Scientist: The target is a bacterial four-helix bundle protein: MAGTIPERDWKIMKMASQNLLETFYKRINQQAIAILKEDTSSEHEKYLKLSQLMQNSNRMIGECFDDWRRSKLIVRLLALQHHGLLSPDLVDQLTEETQKTLKAFEEIRKEA

The starting binder is a nanobody, numbered sequentially along its chain rather than by an antibody scheme: EVQLVESGGGLVQAGGSLRLSCVASGINIDYAFMAWYRQPPGNERDWVATINDDDTLYADSVKGRFTVSRDNAKNTLYLQMNSLEPEDTATYYCWDFNNNIWGQGTLVTVSS

Folding the sequences together gives this model.
């Protein structure tokens, strides 16, 4: 992309960042509850599934939420989109240039 | 049950003003991440304005003319629309990020 990150996009995402992180934690907590409630899994299997869930969750936090800088905003948006954390209604608030970039990467992912 | 109800729409002449209200029930909107959108007849829904805590942001097309605010005591989000133009004709919706809910909308028609 030729140019700097649009100020509007940065401001929107900075305003949303804590709410997005809370949404992520809620998703993870709901998955953990589902694991613990499995009738067909042993306690050992439940423990291993929870451990894997936390490990994956820490990696996703790193991809989506760590090191928030304007220069990395597109990378963070793509990571959020990849992990299903970037709702279409939030994307509608971003500049058209950024929306087009996100749509272009979505199309490439579908064709791959 | 969580619900958002918009009101205050109507017919107004170009250059006029309207104030839209979005009354929330079943949730407390204090410091909530909320937004206004609009859908012009026959077109896609467009973002208008966002408020989170005390921070506000506006689409370029409405900046300087529209103001988003809230009254926590009335659990109500407002959109003050000044210097209305025919291009502002649309059904206006409020949206709450955390619950991902929409109101049913209120129609604003701006005549030339």

Where do they meet?

Colleague: On a largely helical surface. The binder's CDR loops cover the target's Lys11, Ile12, Met15, Ala16, Asn19, Leu20 and Leu90, while its framework reaches Arg8, Asp89 and Gln93. All the structures and binding effects here are computed, not measured.

Scientist: The binder's Asn52, in CDR2, hydrogen-bonds to the target's Asn19 and Met15 backbone. What verdict would you give N52K?

Colleague: Favourable; predicted binding goes up. Lys52 gives up those bonds in this model and rests against Met15, whose greasy side chain probably suits lysine's long hydrocarbon stem. We carry N52K forward.

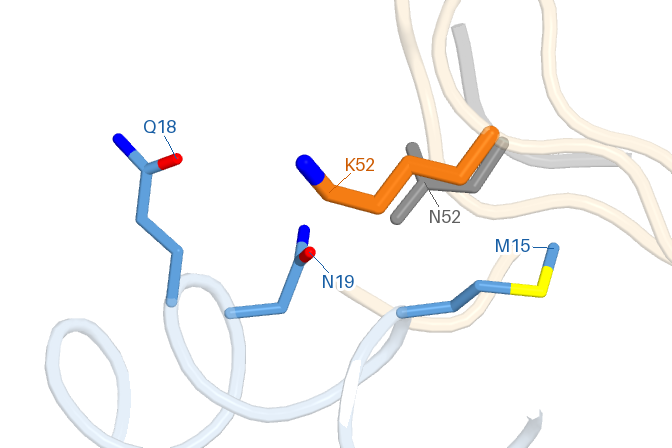
N52K near the target's Met15 and Asn19, with the old side chain gray, the new one orange and target residues blue. These views use one predicted model apiece and draw its polar contacts as dashes; a bond that most other predictions lack is treated as absent in the text.

Scientist: In CDR1, Ala35 grazes the target's Gln93; in CDR3, Phe97 lies against its Asn19 and Leu20. Should I expect A35G+F97R to leave binding intact, or change it?

Colleague: Change it for the worse, by prediction. Arg97 gains a salt bridge to the target's Asp89 and hydrogen bonds to Asn19 and Ser87, but leaves Leu20. Gly35 makes no lasting contact, and the binder's Tyr37 loses its bond to the Asp89 backbone. The polar gains may not repay these losses, though either mutation could be responsible.

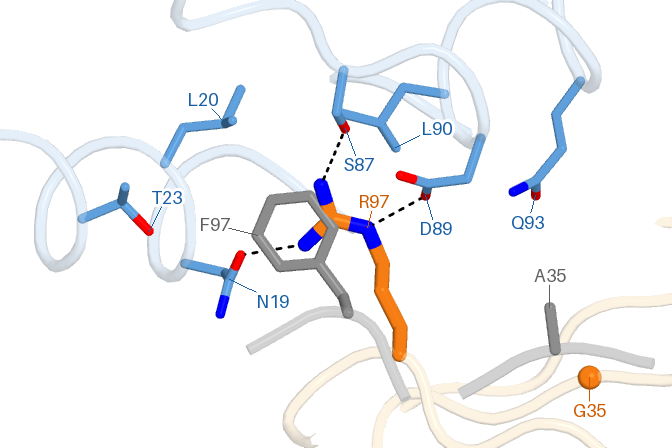
A35G+F97R near the target's Asn19, Leu20, Asp89 and Gln93.

Scientist: Phe33, in CDR1, touches the target's Ala16, Asn19 and Leu90. Say we engineered F33Y: gain, loss, or no real change?

Colleague: No real change is predicted. Tyr33 keeps Ala16 and Leu90, trades Asn19 for Met15 and hydrogen-bonds to Gln93. That bond may only repay the cost of taking a hydroxyl out of water. Phe33 stays.

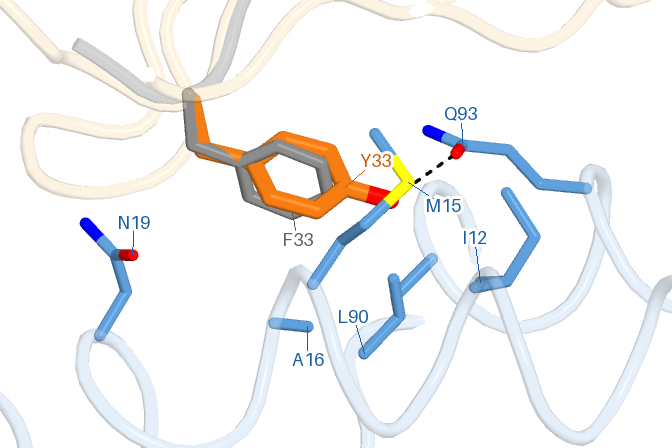
F33Y near the target's Met15, Ala16, Leu90 and Gln93.

Scientist: Ala35 is just within reach of the target's Gln93, and CDR3's Trp95 rests on its Asp89. How does A35V+W95Y alter recognition?

Colleague: Predicted recognition worsens. Val35 presses against Gln93 and Tyr95 hydrogen-bonds to Asp89, but the binder's Tyr37 loses its bond to Gln93. Crowding by valine or the smaller ring could each explain it.

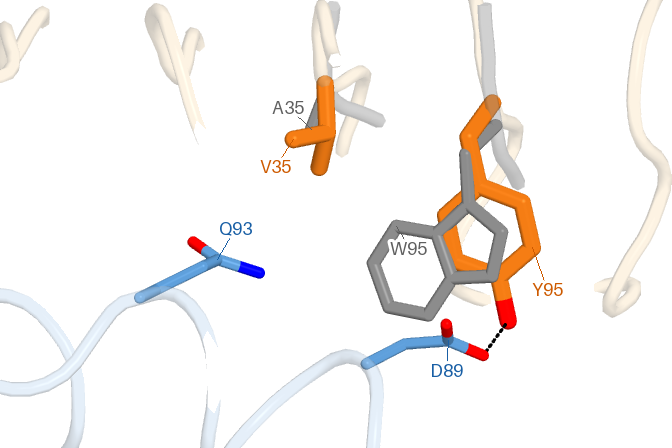
A35V+W95Y beside the target's Asp89 and Gln93.

Scientist: Asp55, in CDR2, sits against the target's Met15. If we swap in D55Y, does the binder hold on any differently?

Colleague: Yes, its predicted hold weakens. Tyr55 only brushes Met15. A ring might seem a good partner for methionine, but this one apparently can't settle against it.

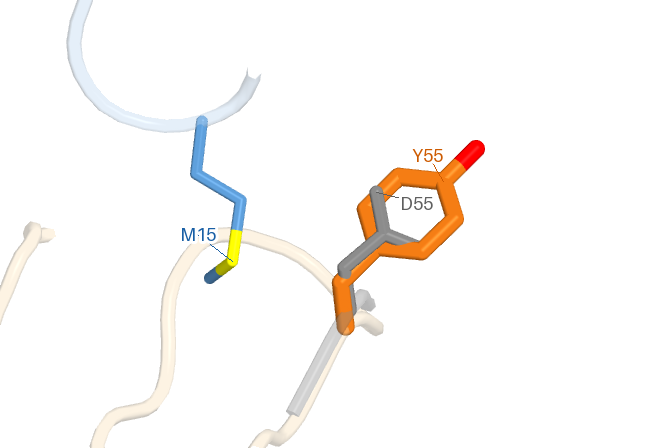
D55Y beside the target's Met15.

Scientist: Back to Phe33, on the target's Ala16, Asn19 and Leu90. What is your verdict on F33L?

Colleague: Neutral; computed binding is flat. Leu33 keeps only Ala16, while the backbone of the binder's Tyr31 gains a hydrogen bond to Asn19, perhaps compensating. The ring seems dispensable, but Phe33 stays.

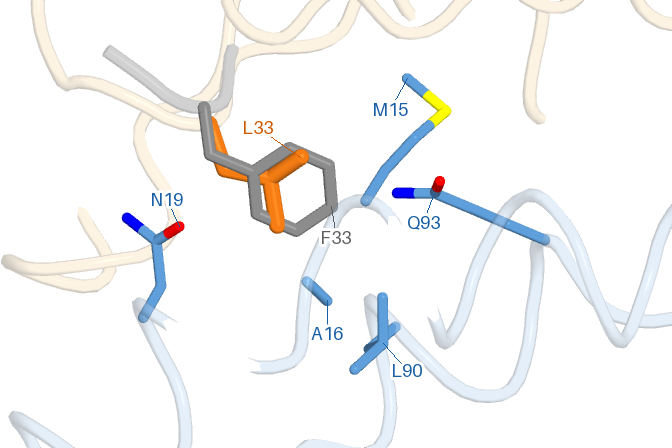
F33L near the target's Ala16, Asn19 and Leu90.

Scientist: Leu57, in CDR2, touches the target's Lys11 and Ile12, while CDR3's Asn99 has no stable contact. Would L57V+N99Y leave binding intact?

Colleague: It changes predicted binding for the better. Though smaller, Val57 reaches Arg8 and Met15 as well as Lys11 and Ile12, and the backbone of the binder's Thr56 hydrogen-bonds to Lys11. Tyr99 still has no stable contact. A closer fit of CDR2 is plausible, but neither mutation appears alone. Both join the best design so far.

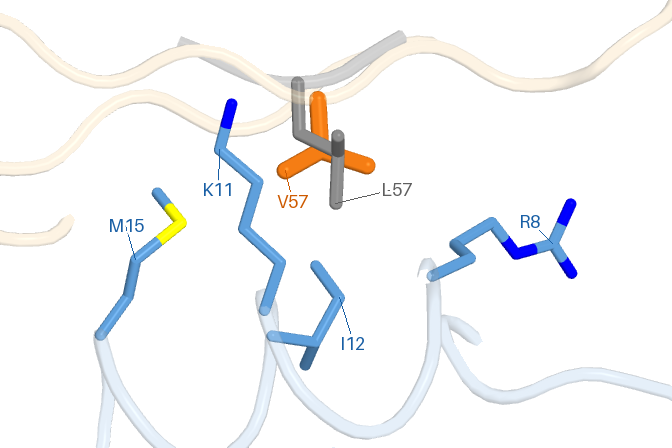
L57V near the target's Arg8, Lys11, Ile12 and Met15.

Scientist: The binder's Asp55 now contacts the target's Lys11 and Met15, and Ala35 still skims Gln93. Gain, loss or no real change for A35N+D55W?

Colleague: A large predicted loss. The variant has no reliable modelled position on the target, so contacts can't explain it. Both side chains grow, and either might be hard to accommodate.

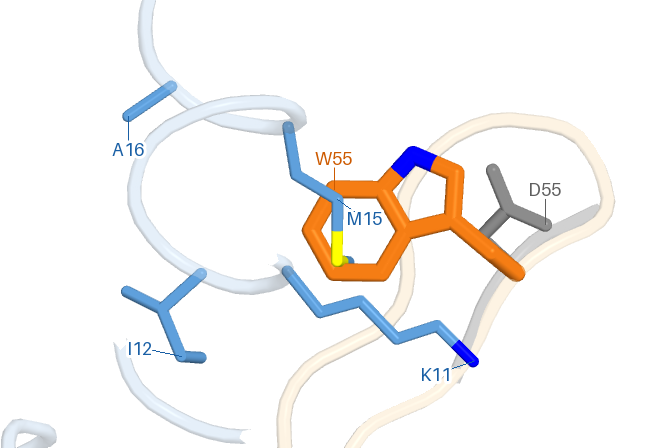
D55W near the target's Lys11 and Met15, with the variant laid onto the earlier design's pose.

Scientist: With Asp55 on the target's Lys11 and Met15, and Phe97 on its Asn19 and Leu20, how does D55E+F97T alter recognition?

Colleague: Predicted recognition worsens sharply. Glu55 hardly reaches its partners, and Thr97 keeps only Asn19. The binder's Lys52, which bonds to Asn19 and the Met15 backbone in the best design so far, loses both links. Uncovering Leu20 may hurt, but so may lengthening residue 55.

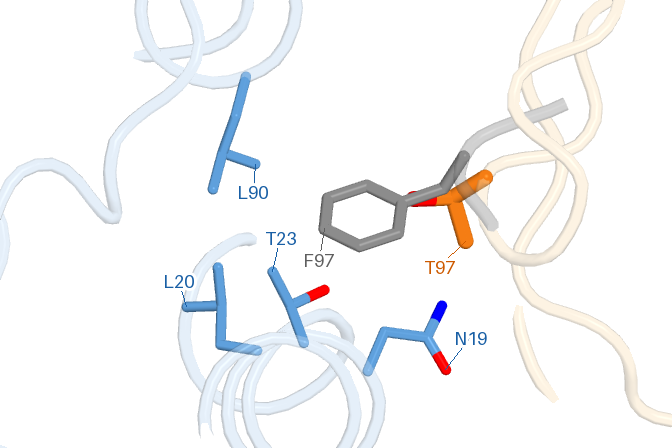
F97T near the target's Asn19, Leu20 and Leu90.

Scientist: The binder's Phe33 now lies on the target's Met15, Ala16 and Leu90. Does the hold differ with F33I?

Colleague: Yes, it is predicted to be far weaker. Ile33 leaves that hydrophobic patch for Asn19, and the binder's Lys52 loses its Asn19 bond. Leucine was tolerated, albeit in an earlier design, so I suspect isoleucine's branch next to the backbone fits badly.

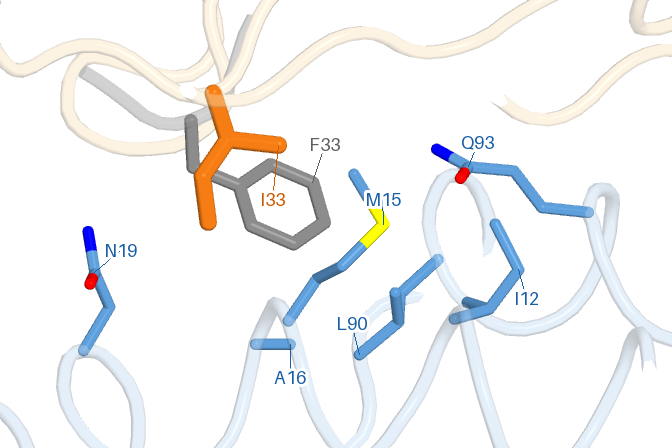
F33I near the target's Met15, Ala16, Asn19 and Leu90.

Scientist: Ala59, in CDR2, grazes the target's Arg8, and Phe97 covers its Asn19 and Leu20. Your verdict on A59Q+F97S?

Colleague: Unfavourable; predicted binding goes down. Gln59 still only grazes Arg8. Ser97 hydrogen-bonds to Asn19 but abandons Leu20, and the binder's Lys52 loses its hydrogen bonds. Lost hydrophobic cover is a likely cause, though Gln59 may contribute.

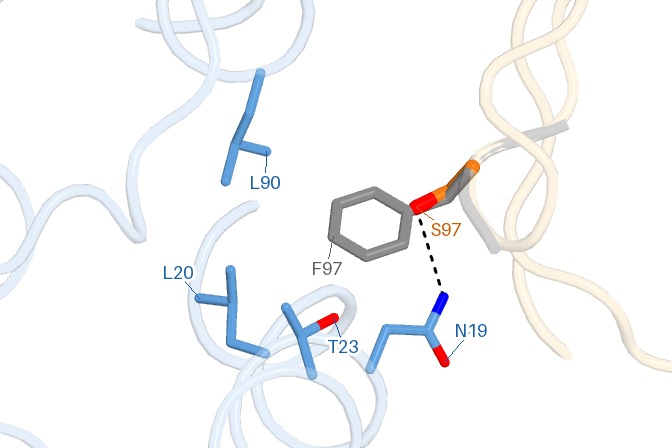
F97S near the target's Asn19, Leu20 and Leu90.

Scientist: Again from Phe97 on the target's Asn19 and Leu20, should I expect F97L to change binding?

Colleague: Yes, for the better in the prediction. Leu97 nestles against the target's Leu20 and Leu90. The binder's Trp95 also reaches Leu90, and its Asn98 and Tyr31 backbone gain hydrogen bonds to Asn19, though Lys52 releases the Met15 backbone. Leucine probably fills the hydrophobic spot while leaving Asn19 accessible to polar partners. We keep F97L.

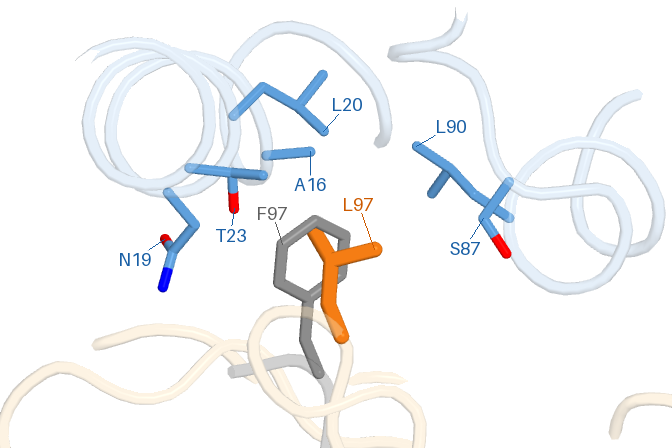
F97L near the target's Asn19, Leu20 and Leu90.

Scientist: Asn98, in CDR3, hydrogen-bonds to the target's Thr23 and to both backbone and side chain of Asn19. Say we engineered N98Q: gain, loss or neither?

Colleague: Neither, as modelled. Gln98 preserves those bonds and touches Glu22, while the binder's Tyr31 and Lys52 lose their bonds to Asn19. Either amide seems to serve, and Asn98 stays.

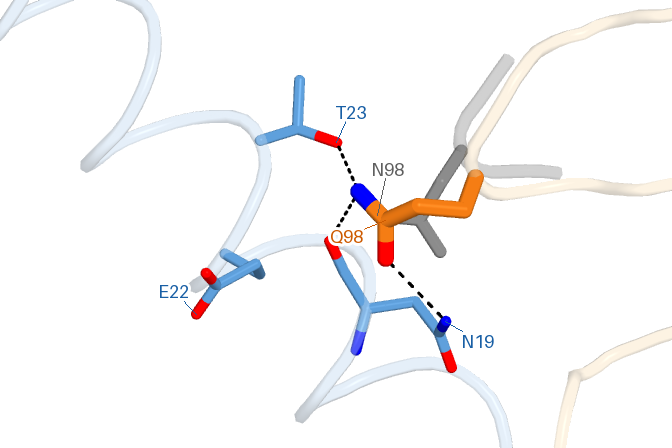
N98Q near the target's Asn19, Glu22 and Thr23.

Scientist: The backbone of CDR1's Tyr31 bonds to the target's Asn19, as does Lys52, which also leans on Met15. How does Y31F+K52W affect recognition?

Colleague: Predicted recognition becomes much worse. Trp52 lies on Met15 and Gln18, but neither new residue bonds to Asn19, and the binder's Asn98 loses its bonds to Thr23 and the Asn19 backbone. The bulky indole may disrupt this network, although Y31F can't be excluded.

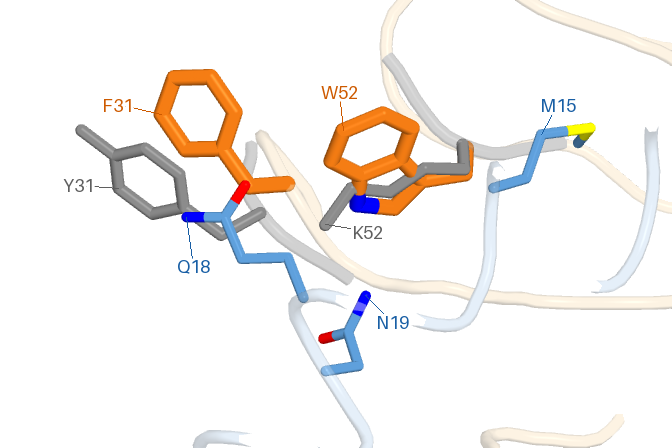
Y31F+K52W near the target's Met15, Gln18 and Asn19.

Scientist: The binder's Asp55 rests on the target's Met15. If we swap in D55I, does it hold differently?

Colleague: Yes, less well by prediction. The binder shifts, putting Ile55 against the target's Phe105, Ile108 and Arg109, and hydrogen bonds to Asn19 and Lys11 disappear. As with tyrosine, replacing the small, charged aspartate may unsettle CDR2, and the new hydrophobic contacts apparently don't compensate.

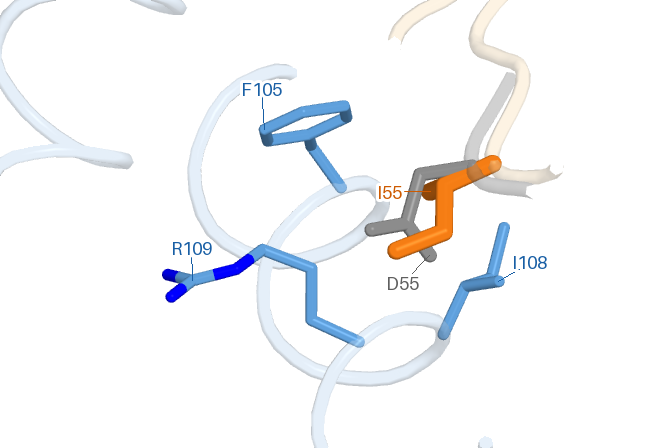
D55I near the target's Phe105, Ile108 and Arg109, with the old binder laid onto the new pose.

Scientist: Ile51, in CDR2, has only slight contact with the target's Met15. What verdict for I51T?

Colleague: Neutral; predicted binding is level. Thr51 is just as marginal, and although the binder's Thr56 loses its backbone bond to Lys11, that seems to cost little. Ile51 stays.

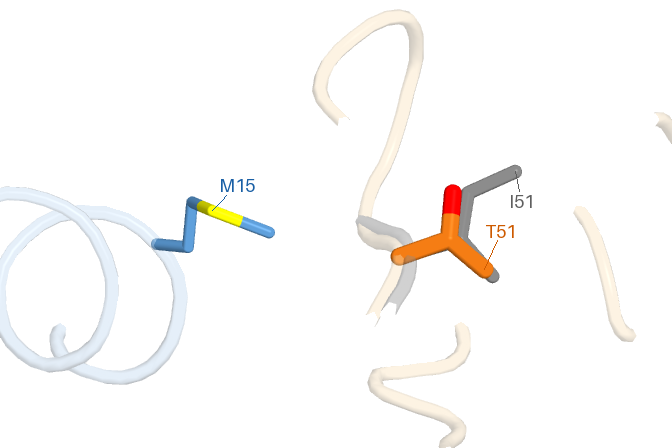
I51T beside the target's Met15.

Scientist: The binder's Leu97 sits against the target's Leu20 and Leu90. Does L97I leave binding intact?

Colleague: No, predicted binding is far worse. Ile97 leaves both leucines and merely skims Asn19 and Gln93. The binder's Trp95 loses Leu90, and its Tyr31 and Lys52 lose their Asn19 bonds. These side chains are isomers, so shape probably matters as much as hydrophobicity.

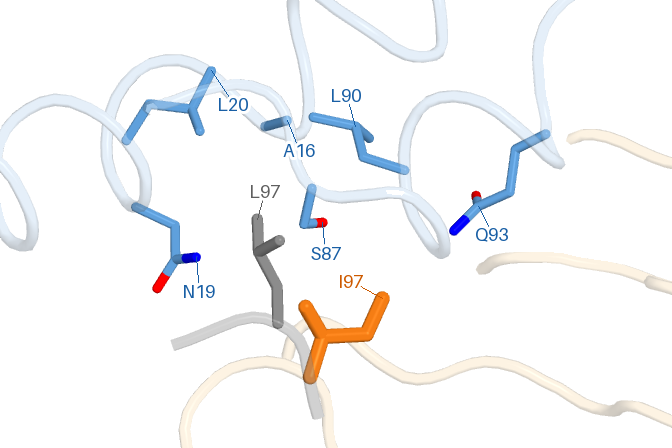
L97I near the target's Asn19, Leu20, Leu90 and Gln93.

Scientist: Ala32, in CDR1, lightly touches the target's Asn19. Gain, loss or no real change for A32Y?

Colleague: A predicted loss. Tyr32 adds no real contact, while the binder's Tyr31, Lys52 and Asn98 each lose a bond to Asn19. The ring may distort the loop and so disturb its neighbours.

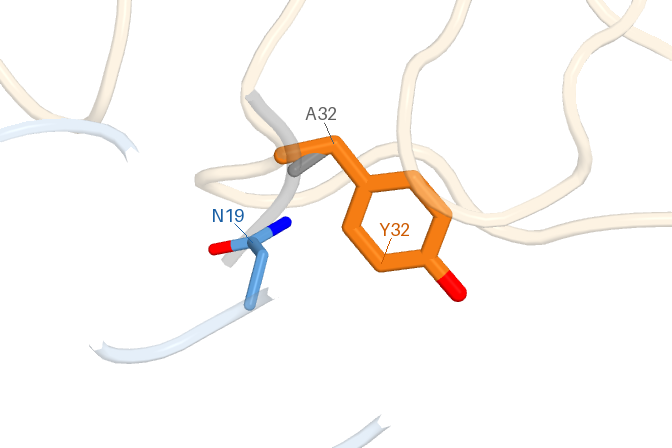
A32Y beside the target's Asn19.

Scientist: So which design is best overall?

Colleague: The one carrying N52K+L57V+F97L+N99Y. It has a confidently modelled interface and is predicted to bind far better than the start: EVQLVESGGGLVQAGGSLRLSCVASGINIDYAFMAWYRQPPGNERDWVATIKDDDTVYADSVKGRFTVSRDNAKNTLYLQMNSLEPEDTATYYCWDLNYNIWGQGTLVTVSS

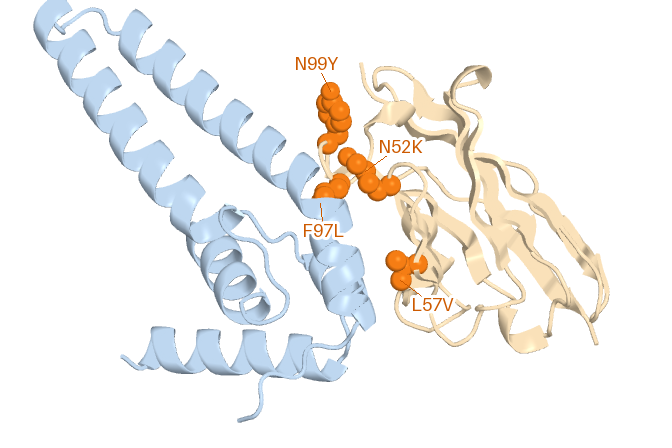
The final complex, target pale blue and binder pale orange, with side chains that differ from the start as orange spheres.

Scientist: What does this target want from a binder?

Colleague: The predictions favour well-fitted hydrophobic cover alongside polar partners for the target's Asn19. On the binder, that means leucine at 97 against the target's Leu20 and Leu90, and phenylalanine at 33 over Met15, Ala16 and Leu90, with tyrosine or leucine tolerated there in an earlier design. Valine at 57 fits along the target's Arg8 to Met15 stretch, though its benefit is inseparable from N99Y.

Asn19 is served by the binder's Tyr31 backbone, an amide at 98, and Lys52, whose stem also covers Met15. The binder's Tyr37, Trp47, Thr50, Trp95 and Trp102 together hold the target's Asp89 and Gln93, though none is changed on its own.

The predictions argue against isoleucine at 33 or 97, tyrosine at 32, and replacing Asp55 with tyrosine or isoleucine. Polar residues at 97, changes at 35 and tryptophan at 52 also fare poorly, but only appear in pairs. Above all, they discourage buying a new contact at the expense of the packing on Leu20 and Leu90 or the hydrogen-bond network around Asn19.